# Mutating a nanobody against ribosomal protein S21

The target is 30S ribosomal protein S21 from an Armatimonadota bacterium, a component of the small ribosomal subunit.

Target sequence: MARASVLDMQKLRQFADNERFRAFERELGEAISQEIEERKMKSEDARRNRERKARKKRLRKQASMSSG

Starting nanobody (VHH, 117 residues): QVQLQESGGGLVQAGGSLRLSCAASGSTSSIKLVGWYRQAPGKQRELVAVIGRVTTLYADSVKGRFTISRDNAKNTVYLQMDSLRPEDTAVYYCNAVVGFLSGETYWGQGTQVTVSS

Structure prediction before any mutation:
């Protein structure tokens, strides 16, 4: 179930002016799109961070084996 | 995390004015939208006004009498209430939306507004 309770859209429709409500819907859509993009970017960063740590771990292992 | 604190409620005569404040602290740059709600005894909590990045909406019952605004420097959203009526008597709450998809929202504890005839 979507958590569009972001102020409960059904109650927001009870507000008067259709033009103001449509403008609000447009702003809401833009904010949702931004939220999707931010989650996407965070996911990409997390992946890159895991790859960085994995590379660092391999290099430490190589150094340890060489000194040993 | 966001913390909200309402203030400015009180007792006022019909026809009078009050200004409520919703002061936000914590990760305030994450806030996408703030709404004012009210709940009178024995009634469901109802949405009164909202302010987004650029838009505002008002319930028909308060349109023309209430004004929602924001001071970003103070991280505070205001509800200016003019021409108050006894039926405006309620506990007023602010709500901050941080994520529309996630549903991450935060509520204040409320401030009482009492309008005497």
């Amino acid at each position: 179930m979507a958590r569009a309770s972001v102020l409960d859209m059904q109650k927001l429709r009870q507000f008067a002016d259709n033009e103001r409500f449509r403008a609000f819907e447009r702003e809401l859509g833009e904010a949702i799109s931004q939220e999707i993009e931010e989650r996407k970017m965070k996911s990409e960063d997390a992946r890159r961070n895991r790859e960085r740590k994995a590379r660092k771990k391999r290099l430490r292992k190589q150094a340890s084996m060489s000194s040993g | 995390q966001v913390q909200l604190q309402e203030s400015g409620g009180g007792l006022v005569q019909a026809g009078g004015s009050l200004r409520l404040s919703c002061a936000a602290s914590g990760s305030t740059s994450s806030i996408k939208l703030v709404g004012w709600y009210r709940q009178a005894p024995g009634k469901q909590r109802e949405l009164v006004a909202v302010i987004g990045r650029v838009t505002t909406l008002y319930a028909d019952s308060v349109k023309g009498r209430f004004t929602i605004s924001r001071d970003n420097a103070k991280n505070t959203v205001y509800l200016q209430m003019d021409s108050l009526r006894p039926e405006d008597t309620a506990v007023y709450y602010c709500n901050a939306v941080v994520g529309f998809l996630s549903g991450e929202t935060y509520w204040g504890q409320g401030t009482q507004v009492t309008v005497s005839s």

The site is mostly helical. It includes hydrophobic target residues such as L12, F15, F24 and I32, and charged ones such as E27, E30, E35 and R39.

Numbering is sequential along each chain and follows no antibody scheme. Residues belong to the binder unless identified as the target's. All structures here are computed, and each outcome comes from evaluating a predicted interface, with nothing measured experimentally.

## Step 1: K32R and A59I

K32R in CDR1 and A59I in CDR2 are together computed to be favorable. The starting nanobody cannot be placed reliably on the target, whereas this variant can. R32 forms salt bridges with target E35 and E38, a pairing suited to arginine's broad, positively charged tip, and I59 rests against target F15. Either could supply the gain, and both enter the running best.

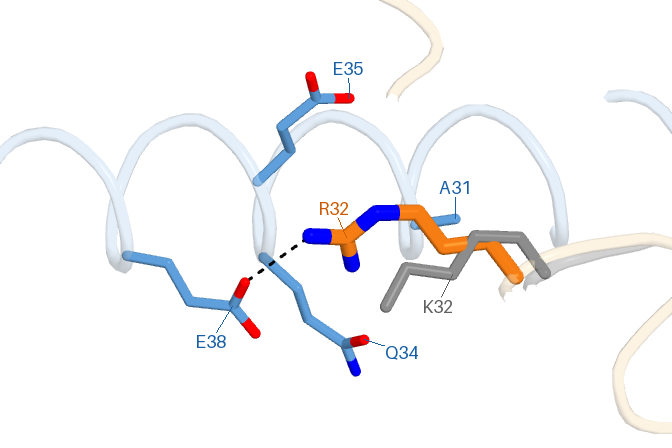
K32R near target E35 and E38, with the old side chain gray, the new one orange and target residues blue. Only one of the repeated predictions is pictured each time, with dashes for its possible hydrogen bonds; the description keeps to bonds found in a majority of the models.

## Step 2: R53H and L101M

R53H in CDR2 with L101M in CDR3 gives a large predicted loss. In the running best, R53 pairs with target E30, and L101 lies against target I32, E35 and I36. Histidine, being shorter and mostly neutral, may not sustain that charge pairing, but the variant has no dependable pose to inspect. Neither mutation is kept.

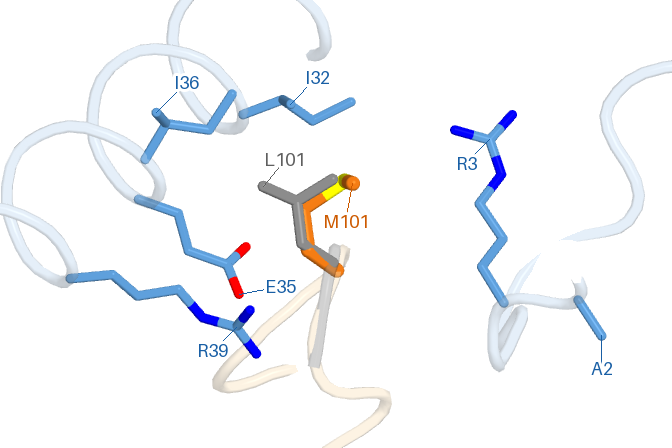
L101M beside target I32, E35, I36 and R39.

## Step 3: G52V, L57I and S102T

With G52V and L57I in CDR2 and S102T in CDR3, predicted affinity increases greatly. G52 only grazes target E27, while valine adds a side chain that meets target F24 and E27. I57 keeps leucine's contacts with target L12, R20 and F24 and exchanges target F21 for A16. T102 loses serine's backbone hydrogen bond to target E35, so better hydrophobic fit in CDR2 seems the likelier explanation. All three are carried forward.

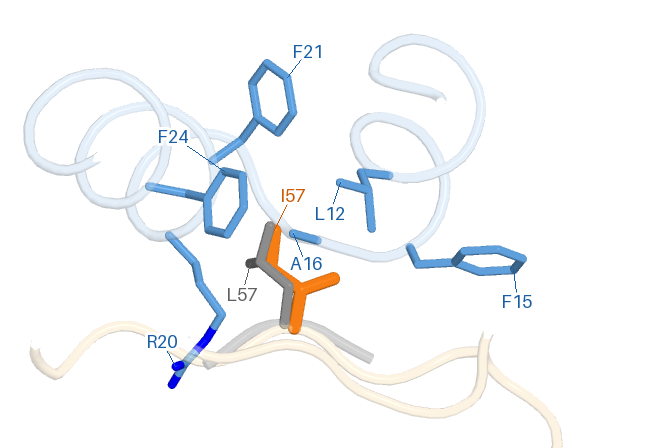
L57I among target L12, A16, R20, F21 and F24.

## Step 4: R53H and I57L

R53H and I57L are predicted to weaken binding greatly. H53 still touches target E27 but lacks the salt bridge to target E30, and L57 loses target L12 and A16. The backbone hydrogen bonds from V54 and T55 to target E27 also disappear, suggesting that CDR2 sits less well as a whole. The running best stands.

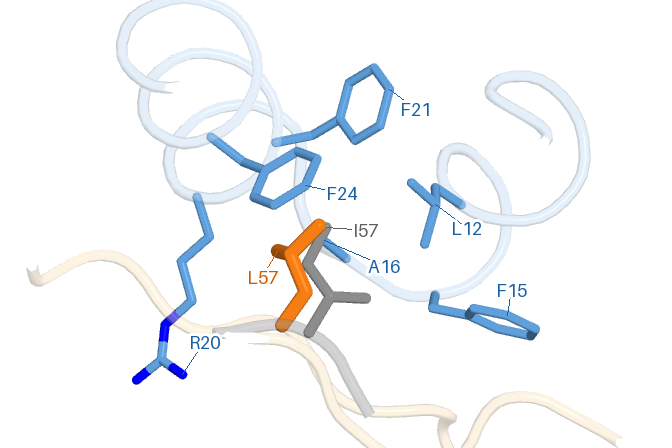
I57L with target L12, A16, R20, F21 and F24.

## Step 5: R32Y, R53N and L101Y

The combination of R32Y, R53N and L101Y is computed to be strongly unfavorable. Salt bridges to target E30, E35 and E38 give way to hydrogen bonds from Y32 to target E35 and from N53 to target E27. Y101 contacts target I32 and I36 but loses the backbone bond to target E35. Removing two positive charges from beside this acidic surface is a plausible cost. The variant is dropped.

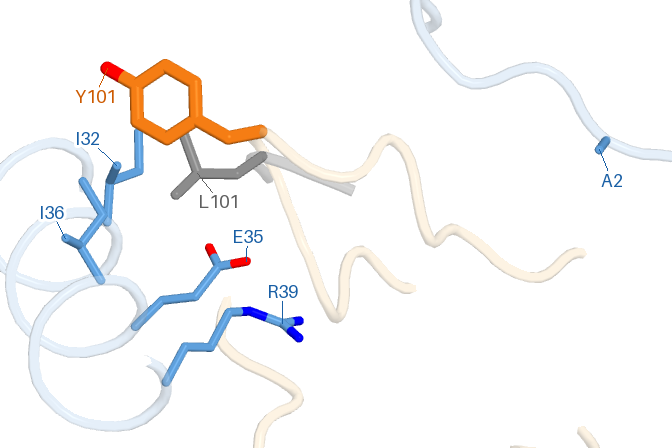
L101Y alongside target I32, E35 and I36.

## Step 6: Y58T and I59A

Y58T and I59A, both in CDR2, bring a predicted gain. Position 58 only brushes target F15 before and after, and alanine contacts that ring as isoleucine does. T56 loses a hydrogen bond to target R20, so the contacts do not explain the improvement. Both mutations join the running best, returning position 59 to its starting residue.

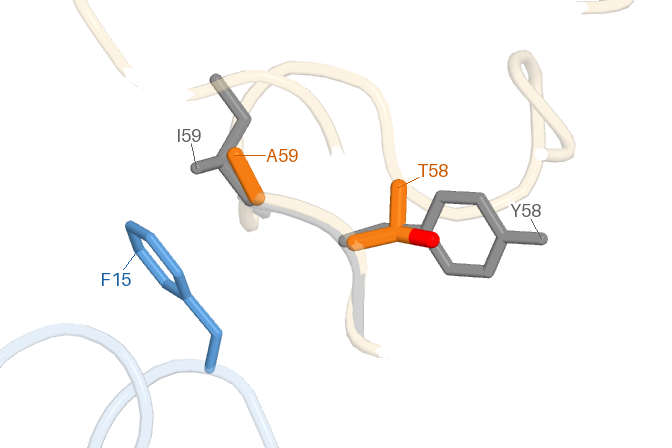
I59A and Y58T next to target F15.

## Step 7: T55S, N95W and G99S

T55S in CDR2, with N95W and G99S in CDR3, leaves predicted affinity about the same. S55 retains threonine's hydrogen bonds to target E27, W95 newly reaches target V6 and L7, and S99 adds hydrogen bonds to target E35 and R39. Losses elsewhere may offset these additions, since L33 leaves target F24 and F100 leaves target L7. None is retained.

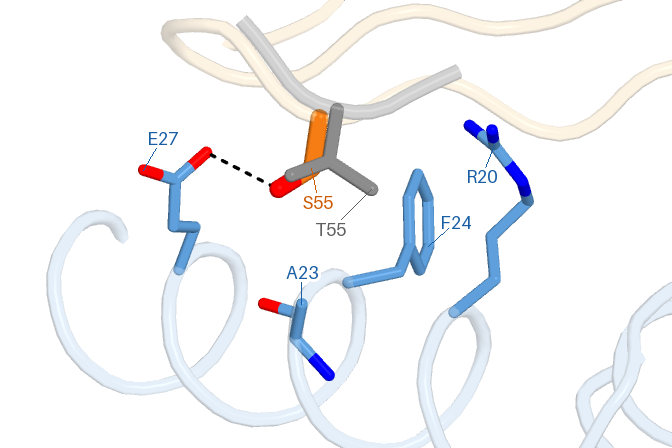
T55S near target A23, F24 and E27.

## Step 8: R53Y, T55R and I57W

Predicted affinity decreases sharply with R53Y, T55R and I57W. The outgoing residues provide the salt bridge to target E30, hydrogen bonds to target E27 and packing around target F24. The variant finds no reliable placement, perhaps because this closely fitted stretch cannot accommodate the bulky replacements. It is discarded.

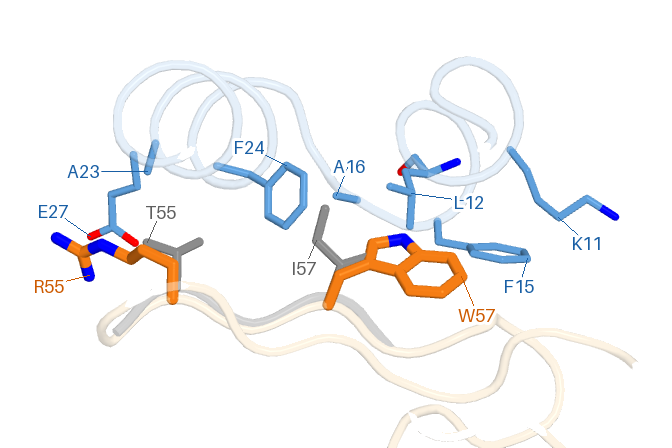
I57W and T55R laid onto the earlier design's pose, near target L12, F15, F24 and E27.

## Step 9: R32Q, V52I and F100L

R32Q, V52I and F100L, one in each CDR, are computed to be unfavorable. Q32 replaces two salt bridges with a hydrogen bond to target Q34. The smaller L100 loses phenylalanine's contacts with target V6, L7 and L28, although I52 now reaches the last of these. V54 and T55 also lose their hydrogen bonds to target E27. Any of these losses could contribute, and the running best is unchanged.

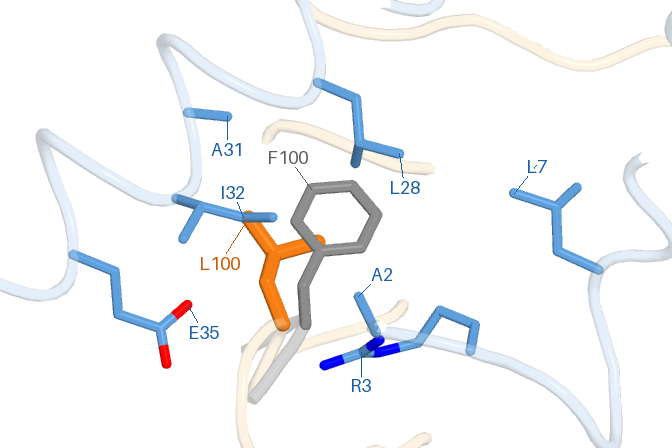
F100L among target L7, L28, A31 and I32.

## Step 10: I57F and G99Q

I57F with G99Q produces a large predicted loss. I57 nestles among target L12, F15, A16, R20 and F24, while G99 skims target V6 and E35. A larger side chain could crowd either location, but the variant's pose is too uncertain to tell. Both mutations are set aside.

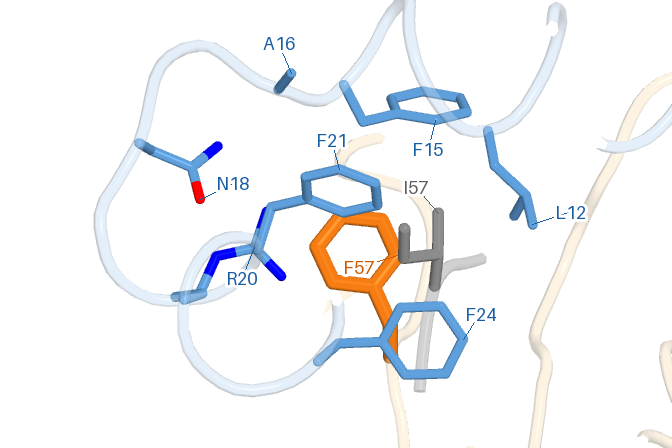
I57F with target L12, F15, A16, R20 and F24.

## Step 11: V54R and N95W

V54R in CDR2 and N95W are computed to be roughly neutral. R54 forms a salt bridge with target E27 in place of valine's backbone bond, and W95 again meets target V6 and L7. Meanwhile, R53 switches its salt bridge from target E30 to E27, and T55 loses a backbone bond. The interface appears to trade interactions evenly, and neither mutation is adopted.

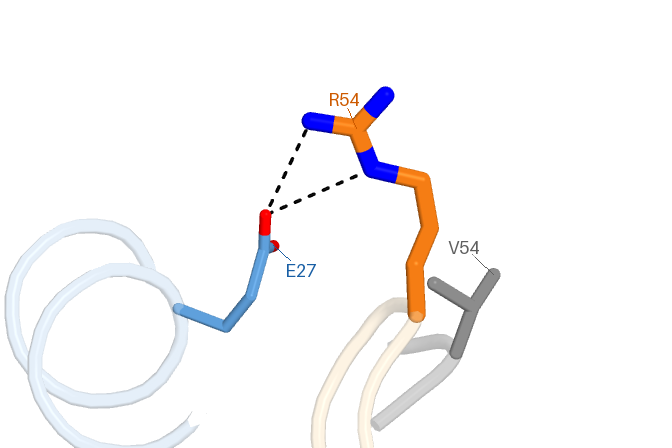
V54R beside target E27.

## Step 12: V52G, I57L and T58Y

The reversions V52G, I57L and T58Y are predicted to weaken binding substantially. Glycine gives up valine's contact with target F24, and L57 loses target L12, F15 and A16 while gaining target F21. Position 58 remains at the fringe of target F15. This supports a role for hydrophobic packing at 52 and 57 without separating their contributions. The running best holds.

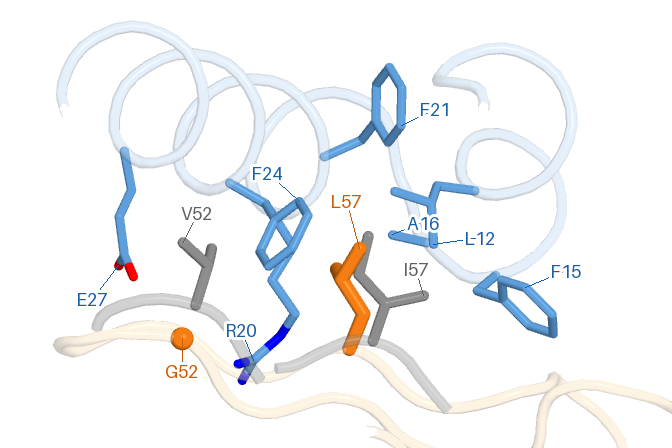
I57L and V52G near target L12, F15, F24 and E27.

## Step 13: T55S and G99S

T55S and G99S make no appreciable difference to predicted affinity. S55 bonds to the backbone of target A23 but loses threonine's bonds to target E27, while S99 again bonds to target E35 and R39. The outcome matches step 7, suggesting that the extra tryptophan there adds little. The pair is not kept.

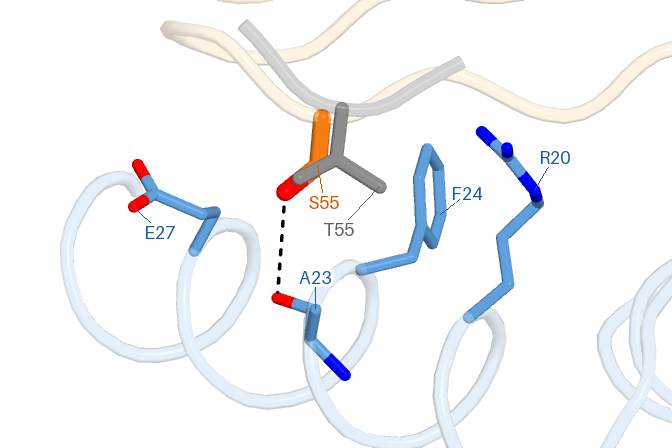
T55S alongside target R20, A23, F24 and E27.

## Step 14: I57L, A59T and G103A

A large predicted loss follows I57L, A59T and the CDR3 mutation G103A. L57 loses only target F15, which T59 still touches, and position 103 stays marginal. These modest changes hardly explain the size of the effect, though the loss of backbone bonds from V54 and T55 to target E27 may contribute. All three are dropped.

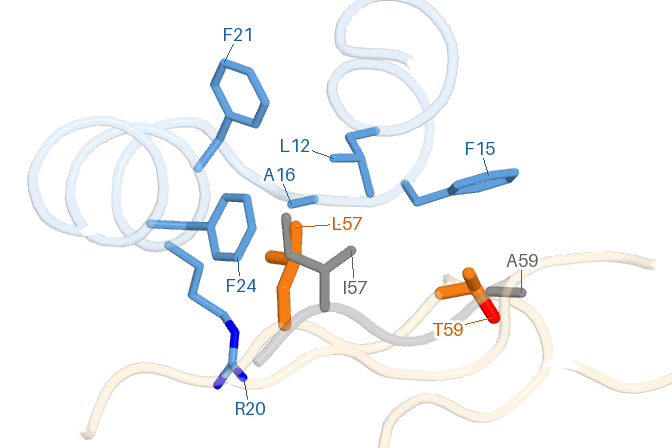
I57L and A59T beside target L12, F15 and F24.

## Step 15: V54R and G99S

Predicted binding is essentially unchanged by V54R and G99S. R54 makes only glancing contact with target E27 this time, and T55 loses its hydrogen bonds to that residue. The new bonds from S99 to target E35 and R39 may compensate. The running best stays.

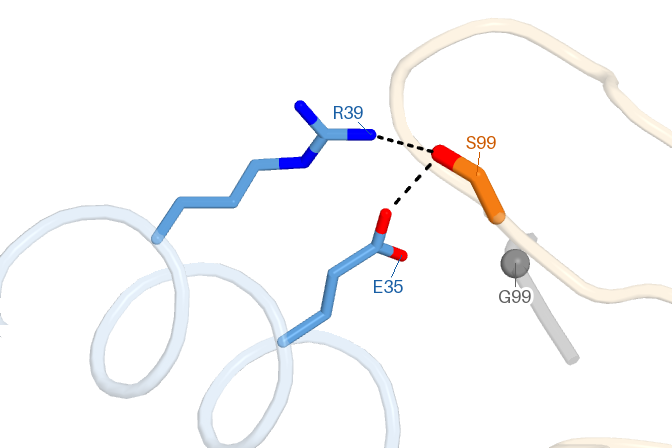
G99S with target E35 and R39.

## Step 16: L33I and L101H

With L33I in CDR1 and L101H, predicted affinity decreases. I33 keeps target L7 but loses target F24. H101 hydrogen-bonds to target E35 and touches target R39, giving up leucine's backbone bond and its packing against target I36. R32 also loses its salt bridge to target E35. Reduced hydrophobic contact is one possible cause, and neither mutation is retained.

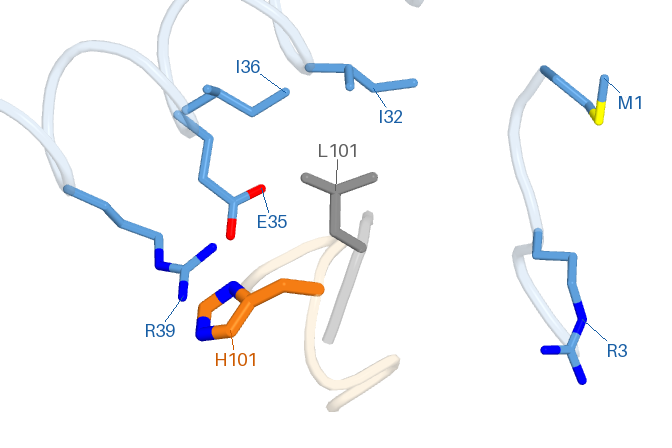
L101H near target E35, I36 and R39.

## Step 17: T56I and L101T

T56I in CDR2 and L101T are computed to have little net effect. Both preserve backbone hydrogen bonds, from 56 to target R20 and from 101 to target E35, which may explain the tolerance. T101 trades contact with target I36 for hydrogen bonds to target E35 and R39, while R32 loses one salt bridge. The running best remains in place.

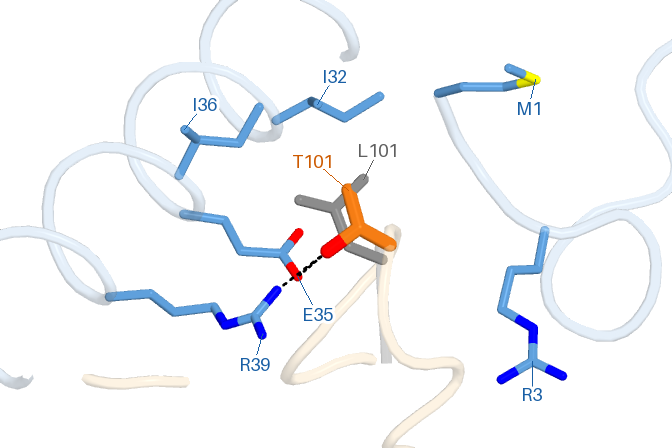
L101T next to target E35, I36 and R39.

## The final design

The best design overall comes from step 6 and carries K32R, G52V, L57I, Y58T and S102T. It is predicted to bind far better than the start, with moderate confidence in the modelled interface.

Final sequence: QVQLQESGGGLVQAGGSLRLSCAASGSTSSIRLVGWYRQAPGKQRELVAVIVRVTTITADSVKGRFTISRDNAKNTVYLQMDSLRPEDTAVYYCNAVVGFLTGETYWGQGTQVTVSS

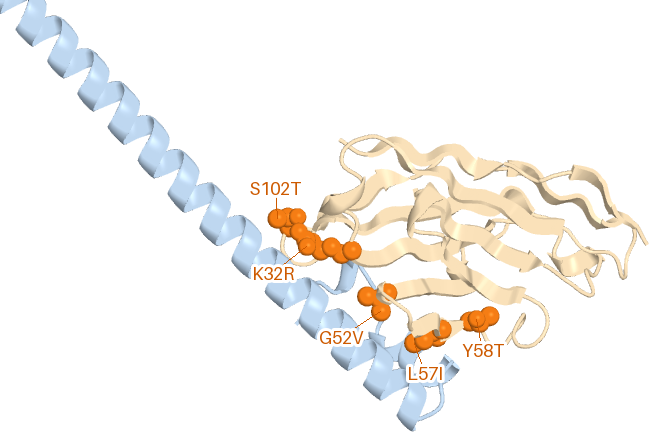
The final complex, with the target pale blue, the binder pale orange and side chains that differ from the start as orange spheres.

## What this target wants from a binder

The predictions favor compact hydrophobic side chains around target L12, F15 and F24, especially valine at 52 and isoleucine at 57, supported by L33. F100 extends this packing to target V6, L7, L28 and I32. Along the acidic helix, they favor arginine at 32 for target E35 and E38 and at 53 for target E30. Backbone hydrogen bonds from positions 54 to 56, 100 and 101 complete the fit. Because mutations come in groups, these individual preferences are inferences.

The predictions argue most strongly against replacing R53 with a neutral residue, or I57 with leucine or an aromatic, since every such variant fares much worse. Variants that remove the charge at 32 or put an aromatic ring at 101 also lose ground. Serine at 55 or 99, arginine at 54, isoleucine at 56, tryptophan at 95 and threonine at 101 appear tolerated, but bring no clear predicted gain even where they add contacts.